A single lysine marked out this binding site: the only basic side chain in a patch that also held three glutamates, a few small polar residues and a broad stretch of greasy ones. The protein was a TOBE domain-containing protein from unclassified Zunongwangia, and the binder was a minibinder of 78 residues. The complexes and the outcomes alike were computed, never measured: each verdict on binding reflects how favorably a structure prediction model rated the interface.

Target sequence: MNTLKGEISAIHSSGSLSMLSILVKGLQLKVIVVETPETASYLRTGKEINLLFKETEVILACGPFSAISIENRIPGTIIKILQGELLSEIKISTLQGEITAVIANTAIEELQLSKNTEVIVMVKSNEIMLSE

Starting design: NNKEREKEKRETKKYIKLVKKQIKKAKKAIKEKEKMLASGKVKGAEKTQIEIELAMLKALLGSYQWFLKSFKAKLASL

The lysine was the target's Lys54, and the glutamates were Glu35, Glu127 and Glu132. Between them lay Leu17, Ile32, Val34, Leu52, Phe53 and Met129. The starting binder, our first working design, met this surface with two helices. Phe67 and Phe71 on helix 2 covered the target's Met1 and Met129, Lys25 on helix 1 paired with its Glu35, and Lys14 reached the backbone of its Glu132.

We began on helix 1 with Y15F. Tyr15 had packed against the target's Leu52 and Ser131. The replacement was predicted to impair binding. Phe15 kept Ser131 but lost Leu52, and nearby Lys14 dropped its hydrogen bond to the backbone of Glu132. Only a hydroxyl had been removed, so that polar group probably helped, although the model showed it making no hydrogen bond to the target.

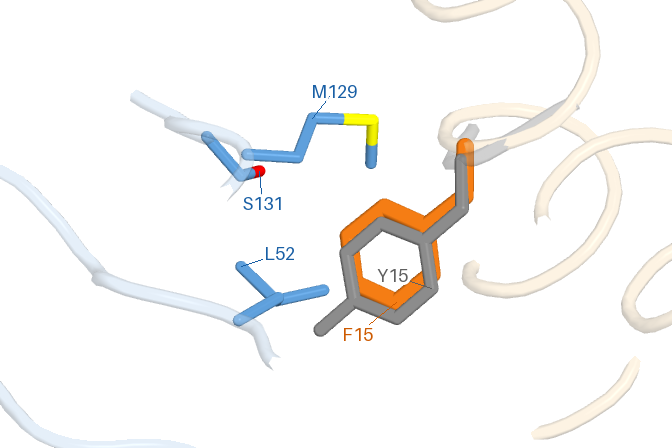
Close-up of Y15F, with the old side chain in gray, the new one in orange and the target's Leu52, Met129 and Ser131 in blue. Throughout, dashed lines are the polar contacts of just the one model drawn; the discussion ignores those that don't recur across predictions.

One turn along, V19F enlarged a side chain that packed on the target's Met129. This mutant underperformed the working design in silico. Phe19 still touched Met129, and Tyr64 now did too, but helix 2 paid for it: Leu60 lost Ile32, Ser63 lost the backbone of Asn126, and Phe71 lost Met129. The likely reason is size, with the larger ring disturbing its surroundings.

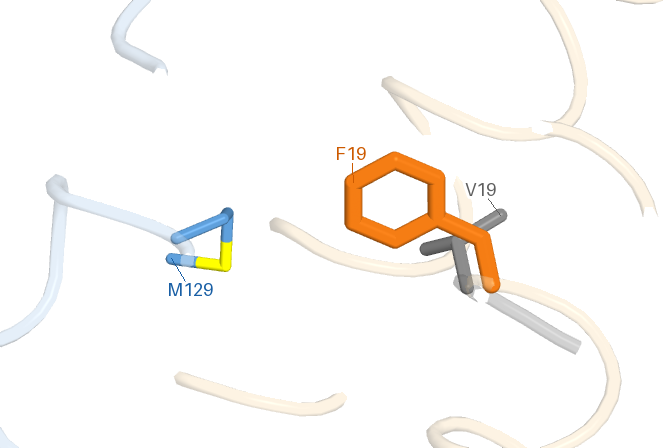
Close-up of V19F beside the target's Met129.

The following mutant paired K14H with Y64I. Lys14 had held the backbone of the target's Glu132, and Tyr64, on helix 2, had packed on Val34. By the score, the pair was inferior to the working design. His14 made only a glancing contact with Ser131, and Ile64 had no lasting contact at all. Histidine is shorter than lysine, which may explain the lost reach, but the two replacements were not separated.

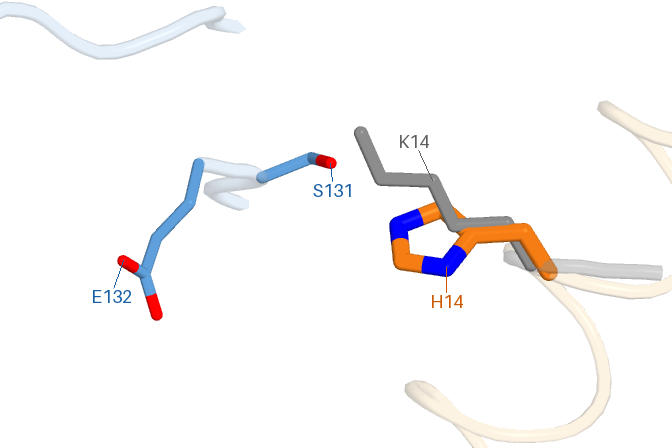
Close-up of K14H near the target's Ser131 and Glu132.

On helix 2 we then combined L57I and F67V. Leu57 had packed on the target's Leu17 and Val34; Phe67 had covered Met1, Leu52, Phe53 and Met129. Together they were predicted to be severely damaging. Ile57 kept both of its neighbors, whereas Val67 touched only Lys54. Glu53 and Ser63 each lost a backbone hydrogen bond, to Ser16 and Asn126, and Phe71 let go of Met129, while Tyr64 picked it up. Valine is probably too small to replace the ring's greasy coverage, though the pairing leaves the blame shared.

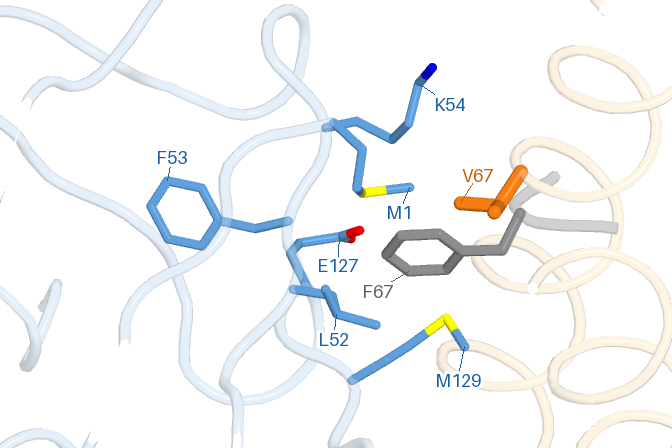
Close-up of F67V with the target's Met1, Leu52, Phe53, Lys54, Glu127 and Met129.

A26P and F71I came next. Ala26, on helix 1, had only grazed the target's Val34, while Phe71 had packed on Met1 and Met129. This mutant fell far below the working design in silico. Pro26 did pack on Val34, and Gln22, Lys25 and Tyr64 gained contacts, but Ile71 kept only Met1. Lys14 and Ser63 lost their backbone hydrogen bonds, and Leu60 lost Ile32. Proline tends to disrupt a helix, and isoleucine lacks an aromatic ring; either could have contributed.

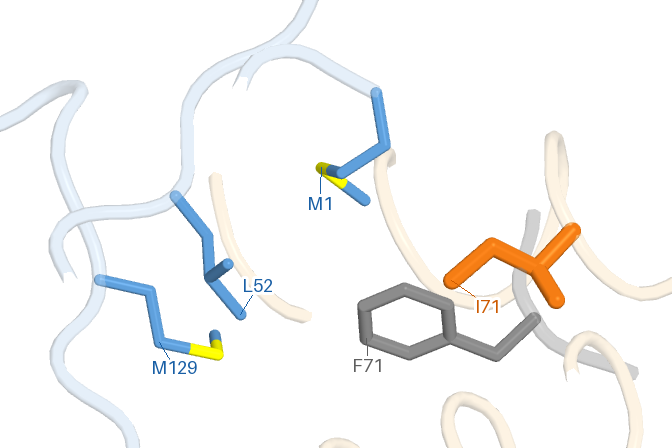
Close-up of F71I with the target's Met1, Leu52 and Met129.

With S63H we tested a small polar residue on its own. Ser63 had hydrogen-bonded to the backbone of the target's Asn126 and to Glu127. The replacement was predicted to be damaging. His63 found new partners, bonding to the target's Glu57 and to the backbone of Glu127 and packing on Glu127, but the Asn126 bond was gone and Leu60 no longer packed on Ile32. Histidine is much bulkier than serine, so it may not have suited the space.

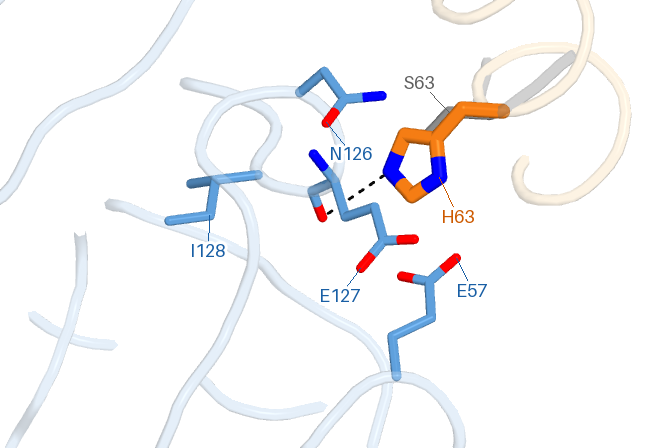
Close-up of S63H with the target's Glu57, Asn126, Glu127 and Ile128.

Back on helix 1, we joined Q22K with K33Y. Gln22 had made a hydrogen bond to the target's Glu35, and Lys33 had merely brushed Ser16. The pair outperformed the working design in silico and became the new one. Lys22 formed a salt bridge with Glu35 and packed on Met129, and Tyr33 hydrogen-bonded to the backbone of Ser16. Glu53 swapped its bond to the Ser16 backbone for contact with Ser14, and Ser63 lost the backbone of Asn126. A positive charge facing Glu35 is a sensible reason for the gain, but Tyr33 may have earned part of it.

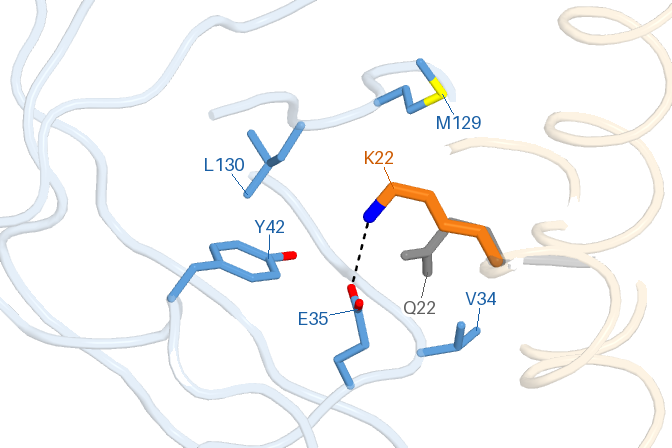
Close-up of Q22K with the target's Val34, Glu35, Tyr42, Met129 and Leu130.

E8R reversed a charge near the start of helix 1, where Glu8 had no lasting contact with the target. It was predicted to be tolerated, scoring about level with the working design, which we left unchanged. Arg8 found no steady partner either, which fits a position outside the interface.

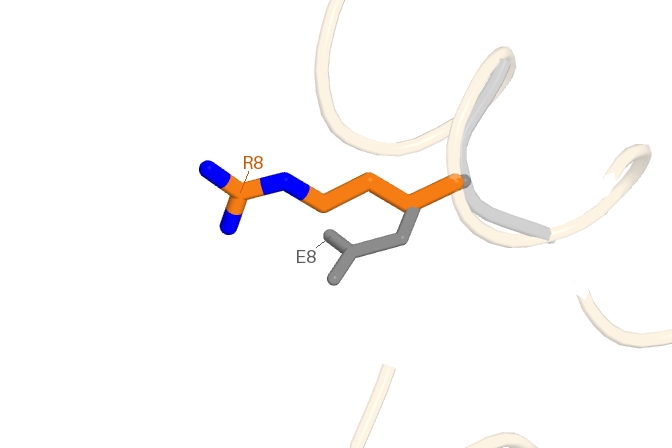
Close-up of E8R, where no target residue is close enough to be drawn.

K22R and L57R put two arginines into the design. Lys22 held its salt bridge to the target's Glu35 and its packing on Met129; Leu57 still sat on Leu17 and Val34. By the score this mutant was vastly inferior. Arg22 bonded to the backbone of Leu130 instead of pairing with Glu35. Arg57 reached Ser16 and kept Val34, but lost Leu17. Gln49 and Glu53 gained hydrogen bonds to Ser14 and Ser16, while Lys25, Ala26 and Tyr33 lost contacts with Glu35, Val34 and Ser16. Placing a charge among greasy neighbors at position 57 is one plausible cost; the lost pairing with Glu35 is another.

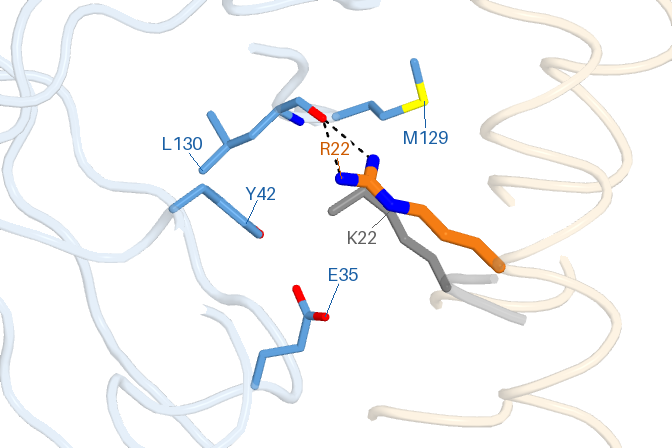
Close-up of K22R with the target's Glu35, Tyr42, Met129 and Leu130.

We next took E53H with Y64F. Glu53 had hydrogen-bonded to the target's Ser14 and packed on Ser14 and Leu17, and Tyr64 had packed on Val34 and Met129. The combination was predicted to impair binding. Both new side chains kept the old packing, and the visible loss was the hydrogen bond to Ser14. That may be why the score fell, though Tyr64 had also given up its hydroxyl.

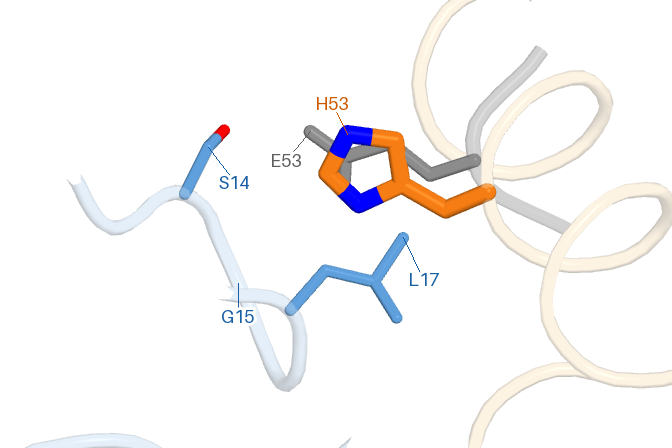
Close-up of E53H with the target's Ser14, Gly15 and Leu17.

L18E placed an acid on helix 1 where Leu18 had packed on the target's Ser131, with Glu132 nearby. The mutant was superior by the score, and L18E was carried forward in the working design. Glu18 kept its packing on Ser131 and added hydrogen bonds to Ser131 and to the backbone of Glu132. Those polar contacts probably outweighed the like charge of the Glu132 side chain.

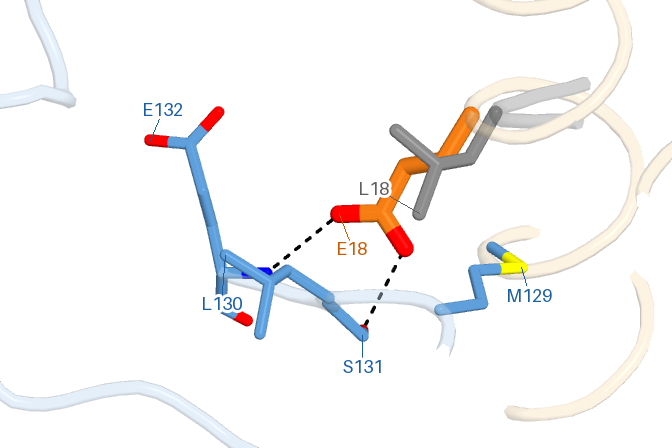
Close-up of L18E with the target's Met129, Leu130, Ser131 and Glu132.

We returned to position 19 with V19A, trimming the valine that packed on the target's Met129. The change was predicted to be neutral, so valine stayed. Ala19 still packed on Met129, and Tyr64 joined it there. Taken with V19F, this suggests that the spot accepts a small side chain more readily than a large one.

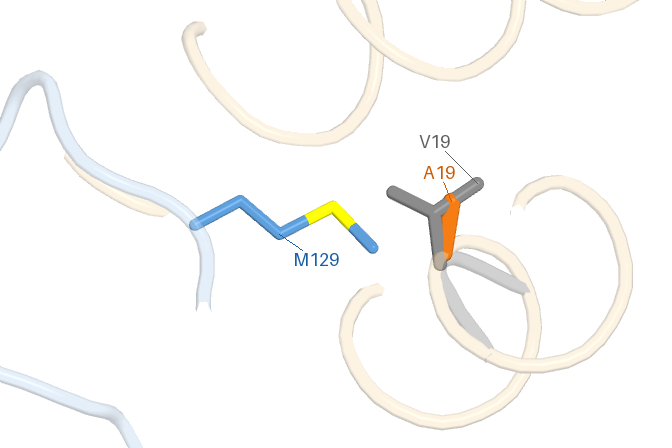
Close-up of V19A beside the target's Met129.

M56N and L60I both fell in the greasy middle of helix 2. Met56 had packed on the target's Leu17, Ile32 and Asn126, and Leu60 on Ile32, Val34 and Asn126. This mutant underperformed the working design in silico. Ile60 held all three of its contacts, but Asn56 scarcely reached Leu17, and Tyr64 lost Val34. Asparagine is shorter and more polar than methionine, a poor match for Leu17 and Ile32, although L60I cannot be cleared entirely.

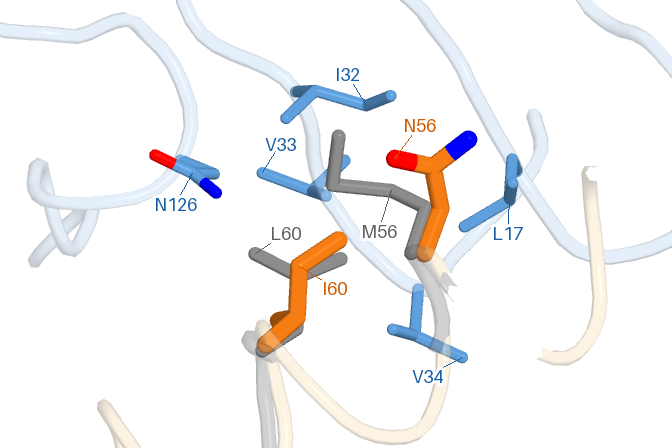
Close-up of L60I and M56N with the target's Leu17, Ile32, Val33, Val34 and Asn126.

Then came L57A with W66R. Leu57 had packed on the target's Leu17 and Val34, and Trp66 on Lys54. Together they were predicted to be advantageous, and both entered the working design. Ala57 only skimmed its old neighbors, while Arg66 formed a salt bridge with Glu127 despite sitting close to the like-charged Lys54. Tyr33 now packed on Ser16, Phe67 on Glu127, and Ser63 regained the backbone of Asn126; Tyr64 lost Val34. The new charge pairing is the likeliest reason, but the smaller side chain at 57 may also have helped.

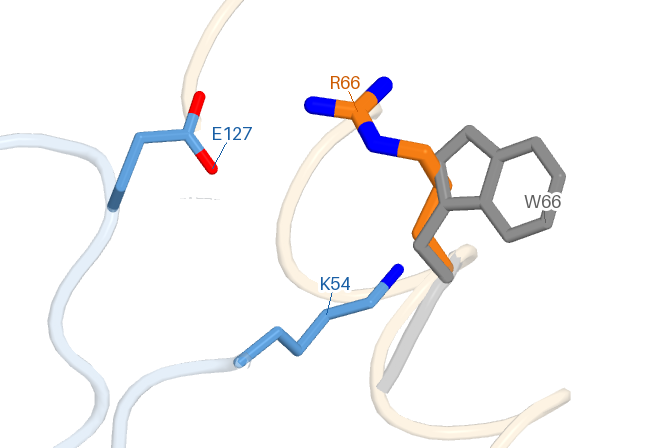
Close-up of W66R with the target's Lys54 and Glu127.

M56L and L60F reshaped the same greasy stretch without adding polarity. Met56 had touched the target's Leu17, Ile32 and Asn126, and Leu60 had touched Ile32, Val33, Val34 and Asn126. By the score the mutant was far inferior to the working design. Leu56 kept only Leu17, and Phe60 lost Val33, while Tyr64 gained a hydrogen bond to the backbone of Val34. The surface may be sensitive to side-chain shape as well as greasiness, but the pair does not show which change cost more.

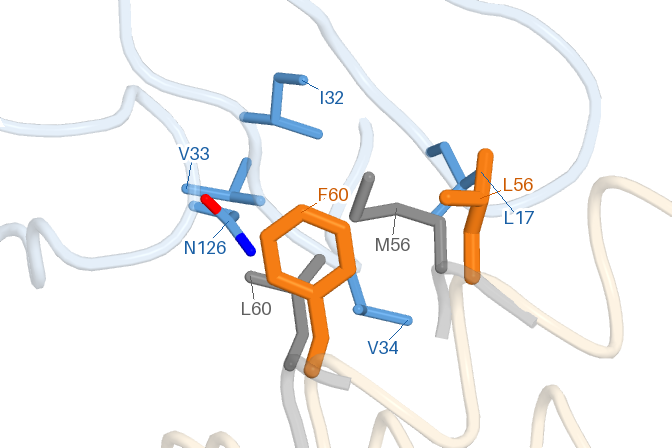
Close-up of L60F and M56L with the target's Leu17, Ile32, Val33, Val34 and Asn126.

K22E and F67Y followed. Lys22 by then had its salt bridge to the target's Glu35, hydrogen bonds to Tyr42 and the backbone of Leu130, and packing on Met129; Phe67 covered Met1, Leu52, Phe53, Lys54, Glu127 and Met129. The outcome was predicted to be heavily damaging. Glu22 faced Glu35 with a like charge. Tyr67 gained hydrogen bonds to the backbones of Lys54 and Glu127 but packed only on Met1 and Lys54. Lys25 and Ala26 also lost contacts, with Thr39 and Val34. Charge repulsion at 22 is a probable cause, and the added hydroxyl at 67 may be another.

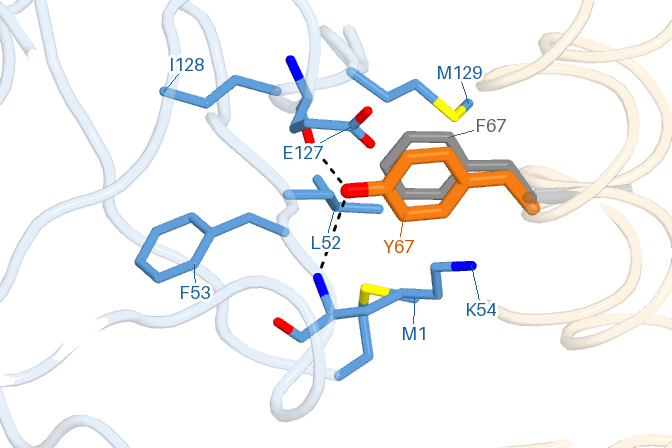
Close-up of F67Y with the target's Met1, Leu52, Phe53, Lys54, Glu127, Ile128 and Met129.

A59N and Y64M altered two residues at the margin of the contact. Ala59 had just reached the target's Asn126, and Tyr64 had lightly touched Ile32, Val33 and Val34. The pair was predicted to be tolerated, with no real change, and was not carried forward. Asn59 gained a hydrogen bond to Asn126, Met64 lost steady contact, Ala57 packed on Val34, and Met56 released Asn126. Gains and losses may simply have balanced.

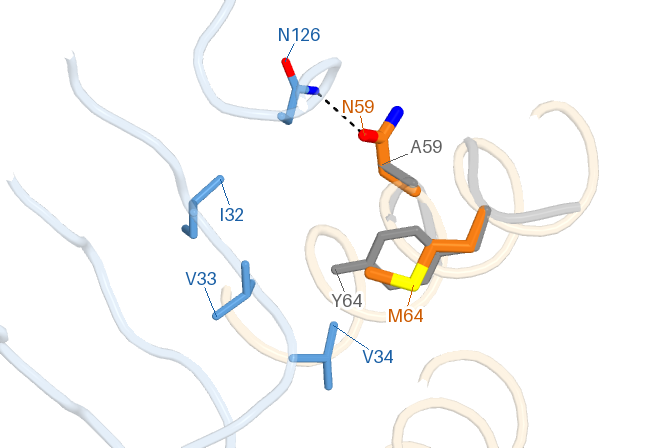
Close-up of Y64M and A59N with the target's Ile32, Val33, Val34 and Asn126.

K14E and L60P changed one residue on each helix. Lys14 had bonded to the backbone of the target's Glu132, and Leu60 had packed on Ile32, Val33, Val34 and Asn126. The mutant was predicted to impair binding badly. Glu14 had no steady contact, and Pro60 kept only Val34 and Asn126. Ala57, Ala59 and Ser63 gained packing, while Phe67 lost Glu127 and Phe71 lost Leu52. A helix-disrupting proline is a likely contributor, as is an acid near Glu132, but neither was tested alone.

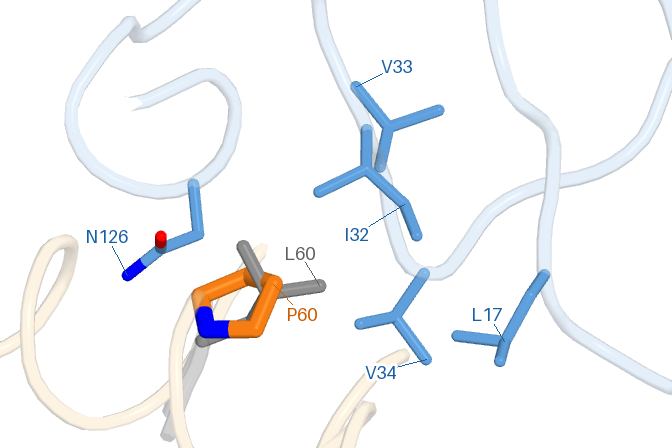
Close-up of L60P with the target's Leu17, Ile32, Val33, Val34 and Asn126.

That left the working design with L18E, Q22K, K33Y, L57A and W66R as the best overall, predicted to be far superior to the starting binder.

Final design: NNKEREKEKRETKKYIKEVKKKIKKAKKAIKEYEKMLASGKVKGAEKTQIEIELAMAKALLGSYQRFLKSFKAKLASL

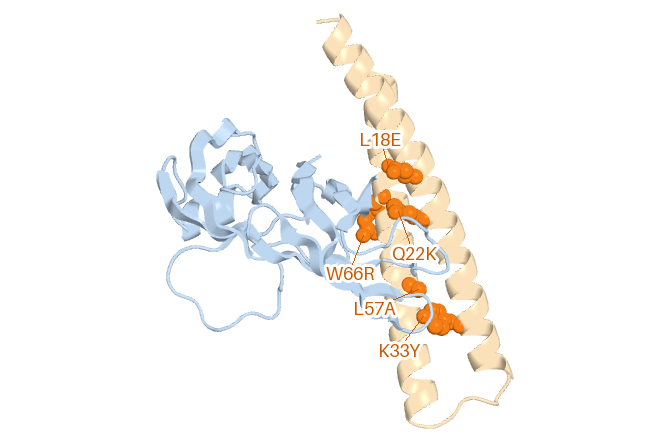
The whole final complex, with the target in pale blue, the binder in pale orange and the side chains that differ from the start as orange spheres.

So what did this target want, as far as the predictions go? They favored a greasy core on helix 2: Phe67 and Phe71 over the target's Met1, Leu52 and Met129, with Met56 and Leu60 against Leu17 and Ile32. Every change tried at those four positions scored worse, though always with a partner edit. Position 19 called for something small and nonpolar, and position 15 for tyrosine.

Around that core, they favored matched polar contacts. Lysine suited position 22, facing Glu35, better than arginine or glutamate did, though each was tested in a pair. Arg66 toward Glu127 and Tyr33 toward Ser16 also came from winning pairs, so their separate worth is unsettled. Glu18 earned its place alone, showing that an acid can be favored near Glu132 when it finds hydrogen bonds. Ser63 was better left as serine, and Lys14 and Glu53 were probably better kept too.

The predictions advised against proline within either helix, polar or reshaped side chains in the greasy core, and an acid facing Glu35. At position 57, alanine appeared in a winning pair, while isoleucine and arginine appeared only in losing ones. Position 8 looked free to vary.